The target is PaaY, a bacterial protein of phenylacetic acid degradation. Its site is a patch of strands and adjoining loops, met here by a nanobody. All structures and binding outcomes below are computational predictions, not measurements.

Target sequence: MPCYSYAGLRPVIHPEAFVHPMAILIGDAVVGPGCYVGPGASMRGDFGRVELGAGANLQDNCVMHSYPGRIARVAENGHVGHAAVLHGCEVGRGALIGIGAVIMDNASIGEEALVAAMSFVKEGMQVPPRVLVAGIPARVMRELTAVELQWKARGVLQYQELARRSLQELRECEPLRAPEPDRPVRSAGSVPLAELREANRRR

Starting nanobody, numbered sequentially rather than by an antibody scheme: QVQLVESGGGLVRTGGSLRLSCAASGSTSNIYGFKWYRQAPGLQREWIATIFEGNITLYASSVEGRFTGSRENEETVYLYLNNLEPEDTAVYYCEVRVLGSDEGYWGQGTQVTVSS

Backbone model:
């Protein structure tokens, strides 16, 4: 994986963290235990520290950057969806940042909050815990339901398992030119939130 | 443990106003929200407002525009009830929500009675 020192600081990756070989880490970047850092993710600690707490995930093509004197942090079990941009902000424990969301300087995402996909959280916004935040610019929409909290927590656990398995099983390979005759089919994994809501209503 | 005391209820005429308060004590460091509910005679308890830090509030549609919540400090919130109608007669309850718990803490309630 490409790691670069800058201004006398080298990235720190906990041995139990998984960082994809196509991720880029620069300078004051710190990755805690059990993290998943996806392909194409950029953690750029050249102005200020960028940090992932234990069990957090930073999915493919995410960007973390900050400004001088500011730590950009994703706390324990934070979940940062594909292509999100985190700049000079704090993401609270167990919070979920939706696909493609943008979180700006000095914003704070409360514990277990959910930022909807494509949302823009403006500079300085203090998002309360356990709420849904959405829009451009984002606003607090409502409190999260128990079903939504369960779904969010399960997604985090699945990425933690993926990190653990990826440390052992992810290998560069040459692709096959055709499928094997007895190619297995994997069926495990998270279901979409809508299906989880439907299942809980029938129970 | 968190203990809650609601106060400020009473008898008021139609069109009147009241200020309810909810004061928390005990282990208050993990409180992230204060919720107001009411229960009219013979009806189910109804959520009416949630108050977070930083002037962020949510209201049920039944009270939006008439009721206003505010946070005095980390342990005390107010609910201002304006333009009261007889249908607002209920026991008003406060609940705190605490991080790390699936259950909230409740007060004993304060009676609001709106006369014609």
């Amino acid at each position: 994986m490409p790691c670069y020192s800058y201004a006398g600081l080298r990235p720190v990756i906990h041995p139990e963290a998984f960082v994809h070989p196509m991720a880029i880490l620069i300078g004051d970047a710190v990755v805690g235990p059990g993290c998943y850092v996806g392909p194409g993710a950029s953690m750029r600690g050249d102005f200020g520290r960028v940090e992932l707490g234990a069990g957090a995930n930073l999915q493919d093509n995410c960007v973390m950057h900050s400004y001088p004197g500011r730590i950009a942090r994703v706390a324990e079990n934070g979940h940062v969806g594909h292509a999100a941009v985190l700049h000079g902000c704090e993401v609270g424990r167990g919070a979920l940042i939706g696909i493609g969301a943008v979180i700006m300087d000095n914003a704070s995402i409360g514990e277990e909050a959910l930022v909807a996909a494509m949302s823009f959280v403006k500079e300085g916004m203090q998002v309360p815990p356990r709420v849904l935040v959405a829009g451009i610019p984002a606003r607090v929409m409502r409190e999260l339901t128990a079903v939504e909290l369960q779904w969010k927590a399960r997604g985090v656990l699945q990425y933690q398992e993926l990190a653990r398995r990826s440390l052992q099983e992810l290998r560069e390979c040459e692709p096959l030119r055709a499928p094997e005759p007895d190619r297995p089919v994997r069926s495990a994994g998270s279901v979409p939130l809508a299906e989880l809501r439907e299942a809980n209503r029938r129970r | 443990q968190v203990q809650l005391v609601e106060s400020g209820g009473g008898l008021v005429r139609t069109g009147g106003s009241l200020r309810l308060s909810c004061a928390a004590s005990g282990s208050t460091s993990n409180i992230y929200g204060f919720k107001w509910y009411r229960q009219a005679p013979g009806l189910q308890r109804e959520w009416i407002a949630t108050i977070f830090e930083g002037n962020i509030t949510l209201y049920a549609s039944s009270v939006e525009g008439r009721f206003t919540g505010s946070r005095e400090n980390e342990e005390t919130v107010y609910l201002y009830l304006n333009n009261l109608e007889p249908e607002d007669t209920a026991v008003y309850y406060c609940e705190v929500r605490v991080l790390g718990s699936d259950e909230g803490y409740w007060g004993q309630g304060t009676q609001v009675t709106v006369s014609s």

The target's strands supply Val131, Val140, Met141, Arg142 and Glu143, and its loops supply Glu111, Gln126, Pro128, Pro129 and Arg130.

From the binder's CDR1, Tyr32 rests on target Pro129 and Lys35 forms a salt bridge with Glu143. In CDR2, Thr50 hydrogen-bonds to that glutamate, while Phe52, Ile56 and Leu58 cover Pro128 and the strands. In CDR3, Leu99 meets Pro129, and Arg97 lies near the target's similarly charged Arg130. Every change below is in the binder.

## Mutant 1: positions 35 and 99

Changing lysine 35 to aspartate and leucine 99 to arginine is predicted to be strongly deleterious relative to the start, and no reliable pose emerges. Aspartate would face target Glu143 with a like charge in place of a salt bridge, while arginine would bring charge to the nonpolar ring of target Pro129. Either could be responsible.

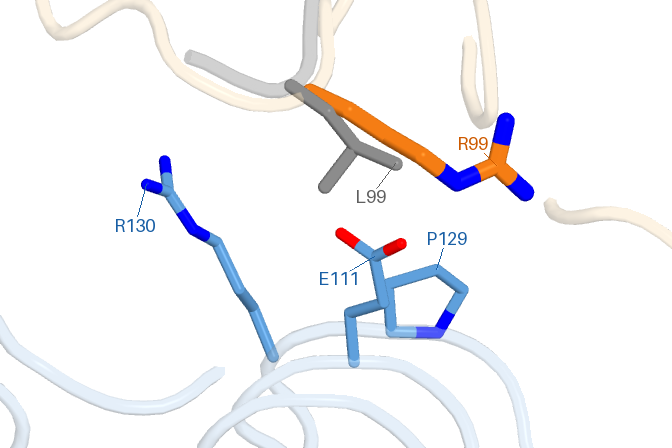
Leucine 99 (gray) to arginine (orange), overlaid on the earlier pose, with target Glu111, Pro129 and Arg130 in blue. Dashes in these pictures mark polar contacts in a single prediction; the discussion ignores those that don't recur across predictions.

## Mutant 2: positions 35, 58 and 99

Lysine 35 to histidine, leucine 58 to tyrosine and leucine 99 to lysine are together predicted to be strongly deleterious. The binder's placement becomes uncertain. Histidine, shorter and mostly uncharged, probably pairs poorly with target Glu143, and both leucines give up aliphatic surface that lay against the site.

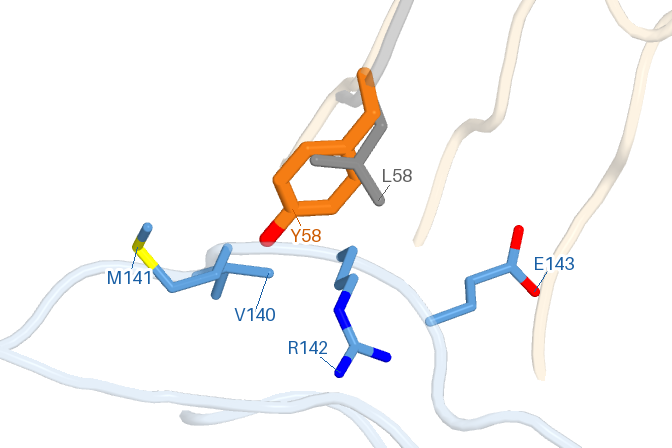
Leucine 58 to tyrosine, overlaid on the earlier pose beside target Val140 through Glu143.

## Mutant 3: positions 35 and 58

With Leu99 retained, lysine 35 to histidine and leucine 58 to tyrosine are predicted to be strongly deleterious. This pair alone is thus enough to unsettle the pose, perhaps by removing the salt bridge or by crowding target Val140 and Arg142 with a ring.

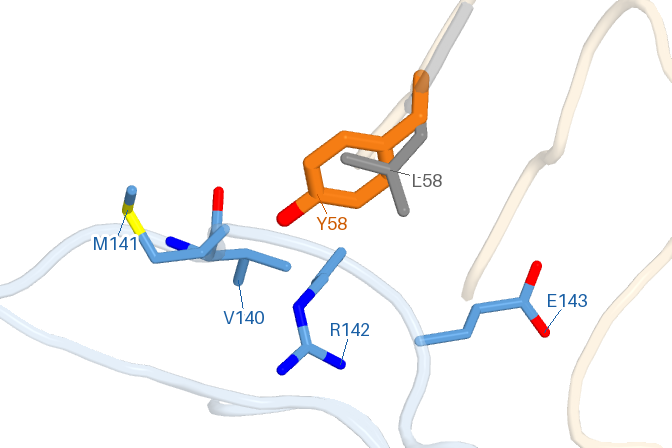
Leucine 58 to tyrosine, superimposed on the earlier pose near target Val140 and Arg142.

## Mutant 4: positions 52, 58 and 99

The combination of phenylalanine 52 to leucine, leucine 58 to methionine and leucine 99 to tryptophan is predicted to be highly deleterious, leaving no dependable pose. The Phe52 ring spans target Pro128, Val131 and Glu143, which leucine may not manage. All the replacements are hydrophobic, suggesting that shape matters too.

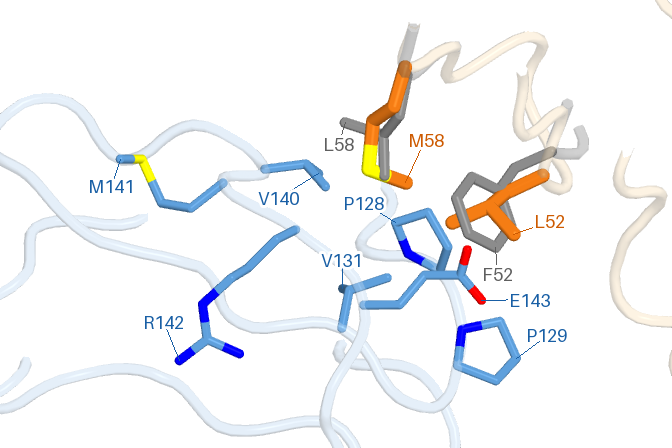
Leucine 58 to methionine and phenylalanine 52 to leucine, overlaid on the earlier pose with target Pro128, Val131 and Val140 through Glu143.

## Mutant 5: positions 32, 97 and 100

Changing tyrosine 32 to phenylalanine, arginine 97 to serine and glycine 100 to arginine is predicted to be strongly deleterious. Serine should ease repulsion from target Arg130, yet no clear pose remains. Losing the hydroxyl of Tyr32, beside target Pro129, may matter, as may stiffening CDR3 at Gly100, which has no lasting contact.

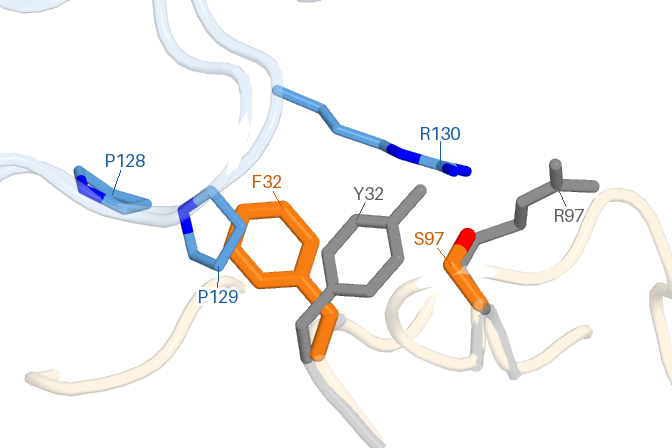
Tyrosine 32 to phenylalanine and arginine 97 to serine, overlaid on the earlier pose by target Pro128, Pro129 and Arg130.

## Mutant 6: positions 58 and 99

Leucine 58 to glycine with leucine 99 to tyrosine is predicted to be severely deleterious, and the binder cannot be placed reliably. Glycine removes the side chain covering target Val140 and Arg142, and tyrosine may fit target Pro129 less well than leucine.

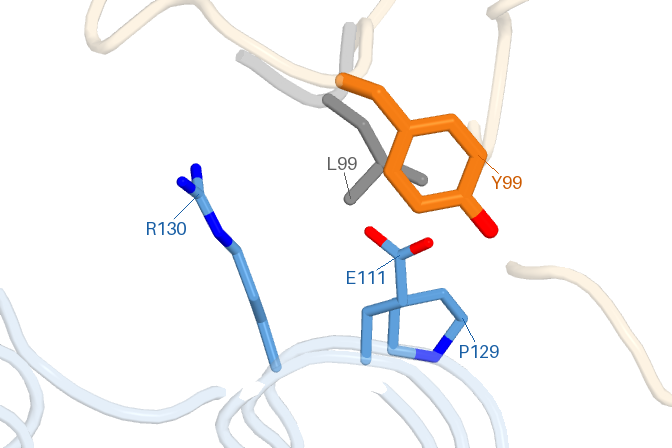
Leucine 99 to tyrosine, superimposed on the earlier pose with target Glu111, Pro129 and Arg130.

## Mutant 7: positions 35 and 58

Together, lysine 35 to arginine and leucine 58 to phenylalanine are predicted to be strongly deleterious, with no settled pose. Arginine keeps the charge that complements target Glu143, so suspicion falls more on the rigid ring beside target Val140 and Arg142, although neither change is tested alone.

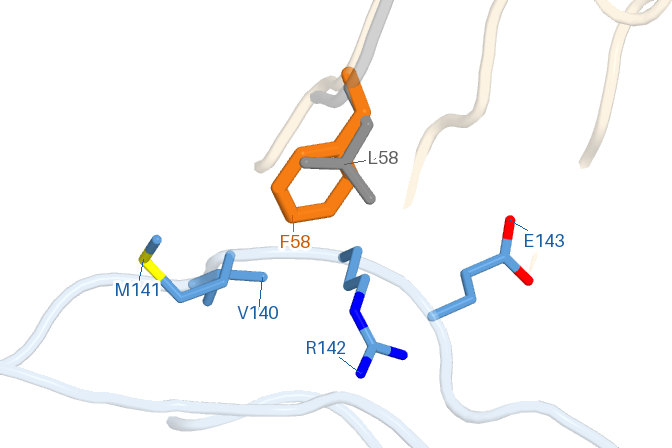
Leucine 58 to phenylalanine, overlaid on the earlier pose along target Val140 through Glu143.

## Mutant 8: positions 30, 53 and 57

Asparagine 30 to glycine, glutamate 53 to lysine and threonine 57 to valine are jointly predicted to be beneficial. Position 30 lies in CDR1 and the others in CDR2. None touches the target consistently before or after, so contacts do not explain the gain; loop shape or overall charge may contribute. All three changes carry forward in the new running best.

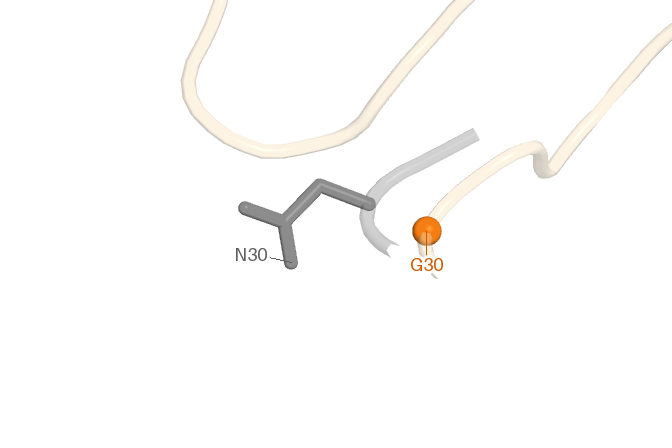
Asparagine 30 to glycine, with no target residue near enough to draw.

## Mutant 9: positions 32 and 99

Against this running best, tyrosine 32 to arginine with leucine 99 to aspartate is predicted to be strongly deleterious. Both original residues lie against target Pro129, and Leu99 now also meets target Glu111. The mutant has no trustworthy pose, plausibly because charges cover proline poorly and aspartate repels the glutamate.

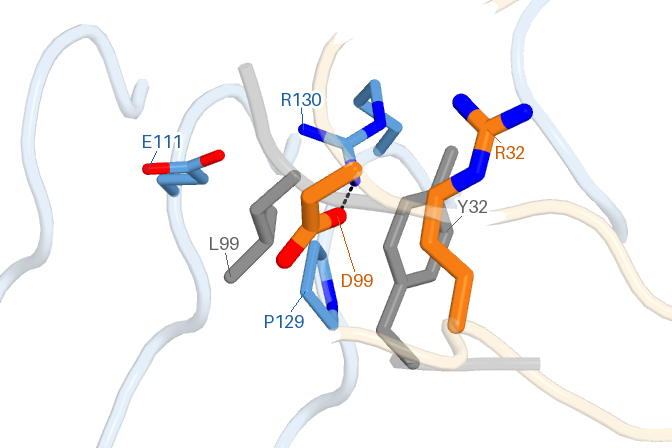
Tyrosine 32 to arginine and leucine 99 to aspartate, with target Glu111, Pro129 and Arg130.

## Mutant 10: positions 32, 58 and 99

Changing tyrosine 32 to arginine, leucine 58 to glutamate and leucine 99 to asparagine is predicted to be highly deleterious. Glutamate could in principle pair with target Arg142, but no convincing complex appears. Losing nonpolar cover over target Pro129 and Val140 is a likely cost.

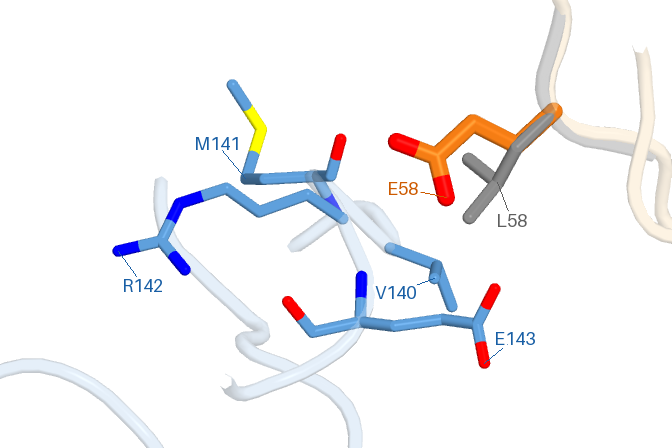
Leucine 58 to glutamate, overlaid on the earlier pose near target Val140 and Arg142.

## Mutant 11: positions 58 and 101

Leucine 58 to isoleucine with serine 101 to lysine is predicted to be deleterious. Ile58 keeps the contact with target Arg142 but loses Val140, while residue 101, in CDR3, only grazes target Arg130 in either form. The lost contact is the likelier cause: isoleucine branches nearer the backbone and fills space differently.

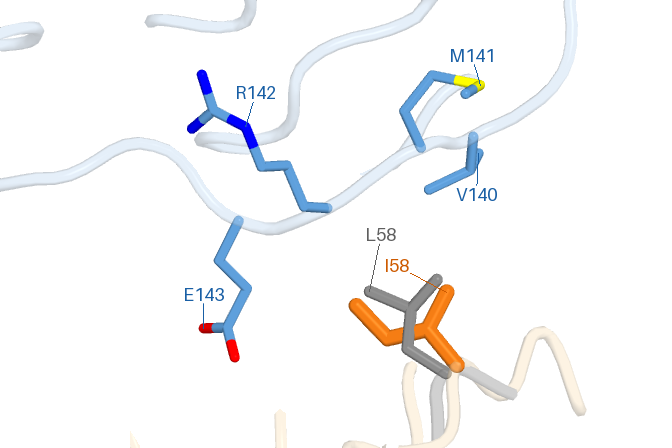
Leucine 58 to isoleucine, beside target Val140 through Glu143.

## Mutant 12: positions 56, 58 and 99

Isoleucine 56 to lysine, leucine 58 to phenylalanine and leucine 99 to isoleucine are together predicted to be strongly deleterious, and the binder adopts a different pose. Lys56 leaves target Pro128 and Val140 to skim Glu111, and Phe58 leaves target Val140 and Arg142 to brush Ser108 and Gln126. Ile99 moves from target Glu111 and Pro129 onto Met141 and Arg142, apparently a poor exchange for the lost CDR2 packing.

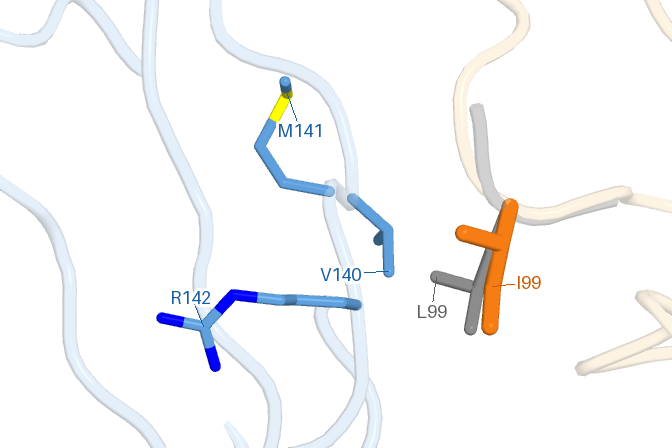
Leucine 99 to isoleucine, with the old binder overlaid on the new pose by target Val140, Met141 and Arg142.

## Mutant 13: positions 32 and 101

Changing tyrosine 32 to phenylalanine and serine 101 to valine is predicted to be severely deleterious, leaving the pose undefined. Each removes a hydroxyl near the target loop bearing Pro129 and Arg130. Phenylalanine could still cover the proline, and Ser101 makes only a glancing contact, so the old contacts do not explain so large a loss.

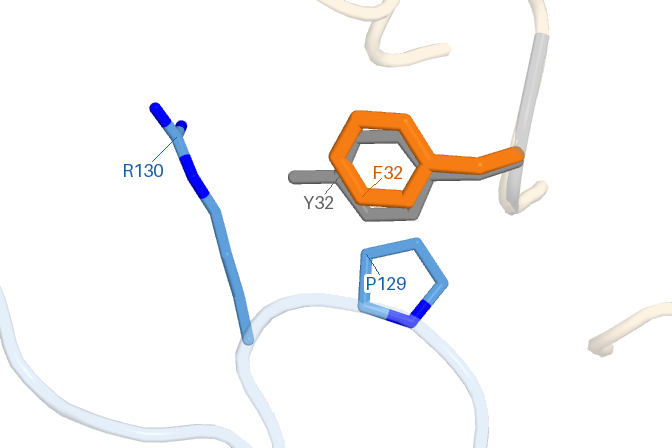
Tyrosine 32 to phenylalanine, overlaid on the earlier pose with target Pro129 and Arg130.

## Mutant 14: positions 35 and 56

Lysine 35 to arginine with isoleucine 56 to threonine is predicted to be beneficial. Arg35 keeps the salt bridge to target Glu143, though not lysine's packing against it. Thr56, branched like isoleucine but smaller, still rests on target Pro128 and Val140. Elsewhere, target Arg130 gains packing from binder Tyr32 and a backbone hydrogen bond with Ser101, suggesting that the binder settles better against the loop. Both changes join the running best, and the tolerance of Arg35 here points further toward Phe58 as the liability in mutant 7.

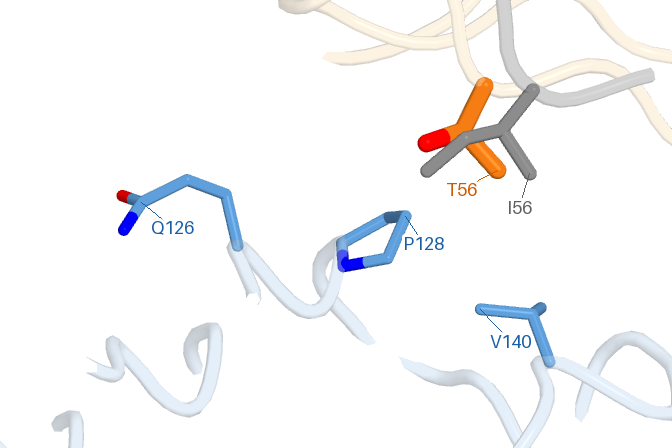
Isoleucine 56 to threonine, with target Gln126, Pro128 and Val140.

## Mutant 15: positions 35, 99 and 104

The combination of arginine 35 to lysine, leucine 99 to serine and glycine 104 to serine is predicted to be strongly deleterious, with no reliable placement. Lysine pairs with target Glu143 in earlier designs, and Gly104 makes no regular contact. The likeliest cause is therefore that Ser99 is too small and polar to replace leucine against target Glu111 and Pro129.

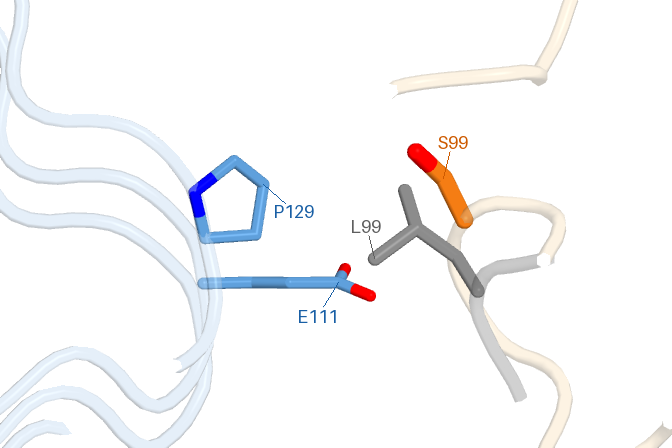
Leucine 99 to serine, with target Glu111 and Pro129.

## Mutant 16: positions 56 and 98

Threonine 56 to isoleucine with valine 98 to phenylalanine is predicted to be neutral, and neither change is kept. Ile56 touches target Pro128 but not Val140, while residue 98 in CDR3 has no steady contact in either form. This hints that Arg35 contributes more than Thr56 to mutant 14, although Phe98 clouds the comparison.

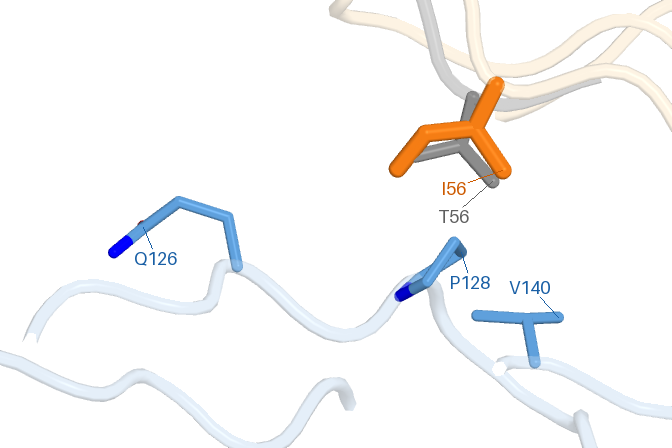
Threonine 56 to isoleucine, with target Gln126, Pro128 and Val140.

## What the site favors

The best design overall is mutant 14: QVQLVESGGGLVRTGGSLRLSCAASGSTSGIYGFRWYRQAPGLQREWIATIFKGNTVLYASSVEGRFTGSRENEETVYLYLNNLEPEDTAVYYCEVRVLGSDEGYWGQGTQVTVSS

It carries Gly30, Arg35, Lys53, Thr56 and Val57, and is predicted to be far better than the start, with moderate confidence in its interface.

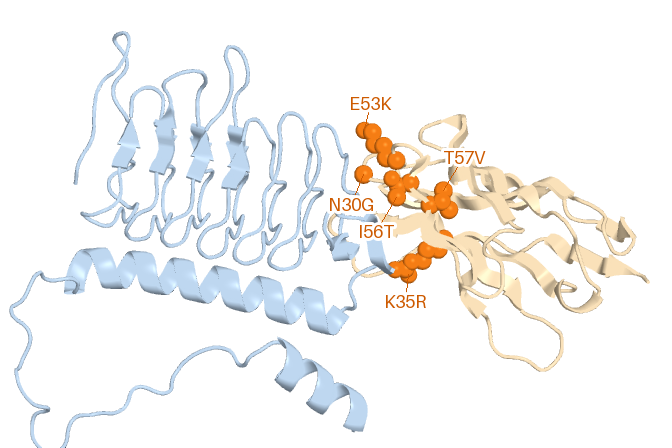
The final complex, with the target pale blue, the binder pale orange and side chains that differ from the start as orange spheres.

The predictions favor a binder that surrounds target Glu143 with a positive side chain at 35, arginine in the best design, a hydrogen-bonding threonine at 50 and an aromatic ring at 52 that also covers target Pro128 and Val131. Binder position 56 accepts threonine or isoleucine against target Pro128, while 58 appears to need leucine's shape to reach both Val140 and Arg142.

At the target's Pro129 and Arg130, the predictions favor Tyr32 and Leu99 for packing and Ser101 for a backbone hydrogen bond. Away from direct contact, Gly30, Lys53 and Val57 are favored as a group.

They disfavor designs that lose the positive charge at 35, put lysine at 56, or replace Tyr32, Phe52, Leu58 or Leu99, even with similar residues. Because every mutant combines changes, these preferences for individual positions remain inferences.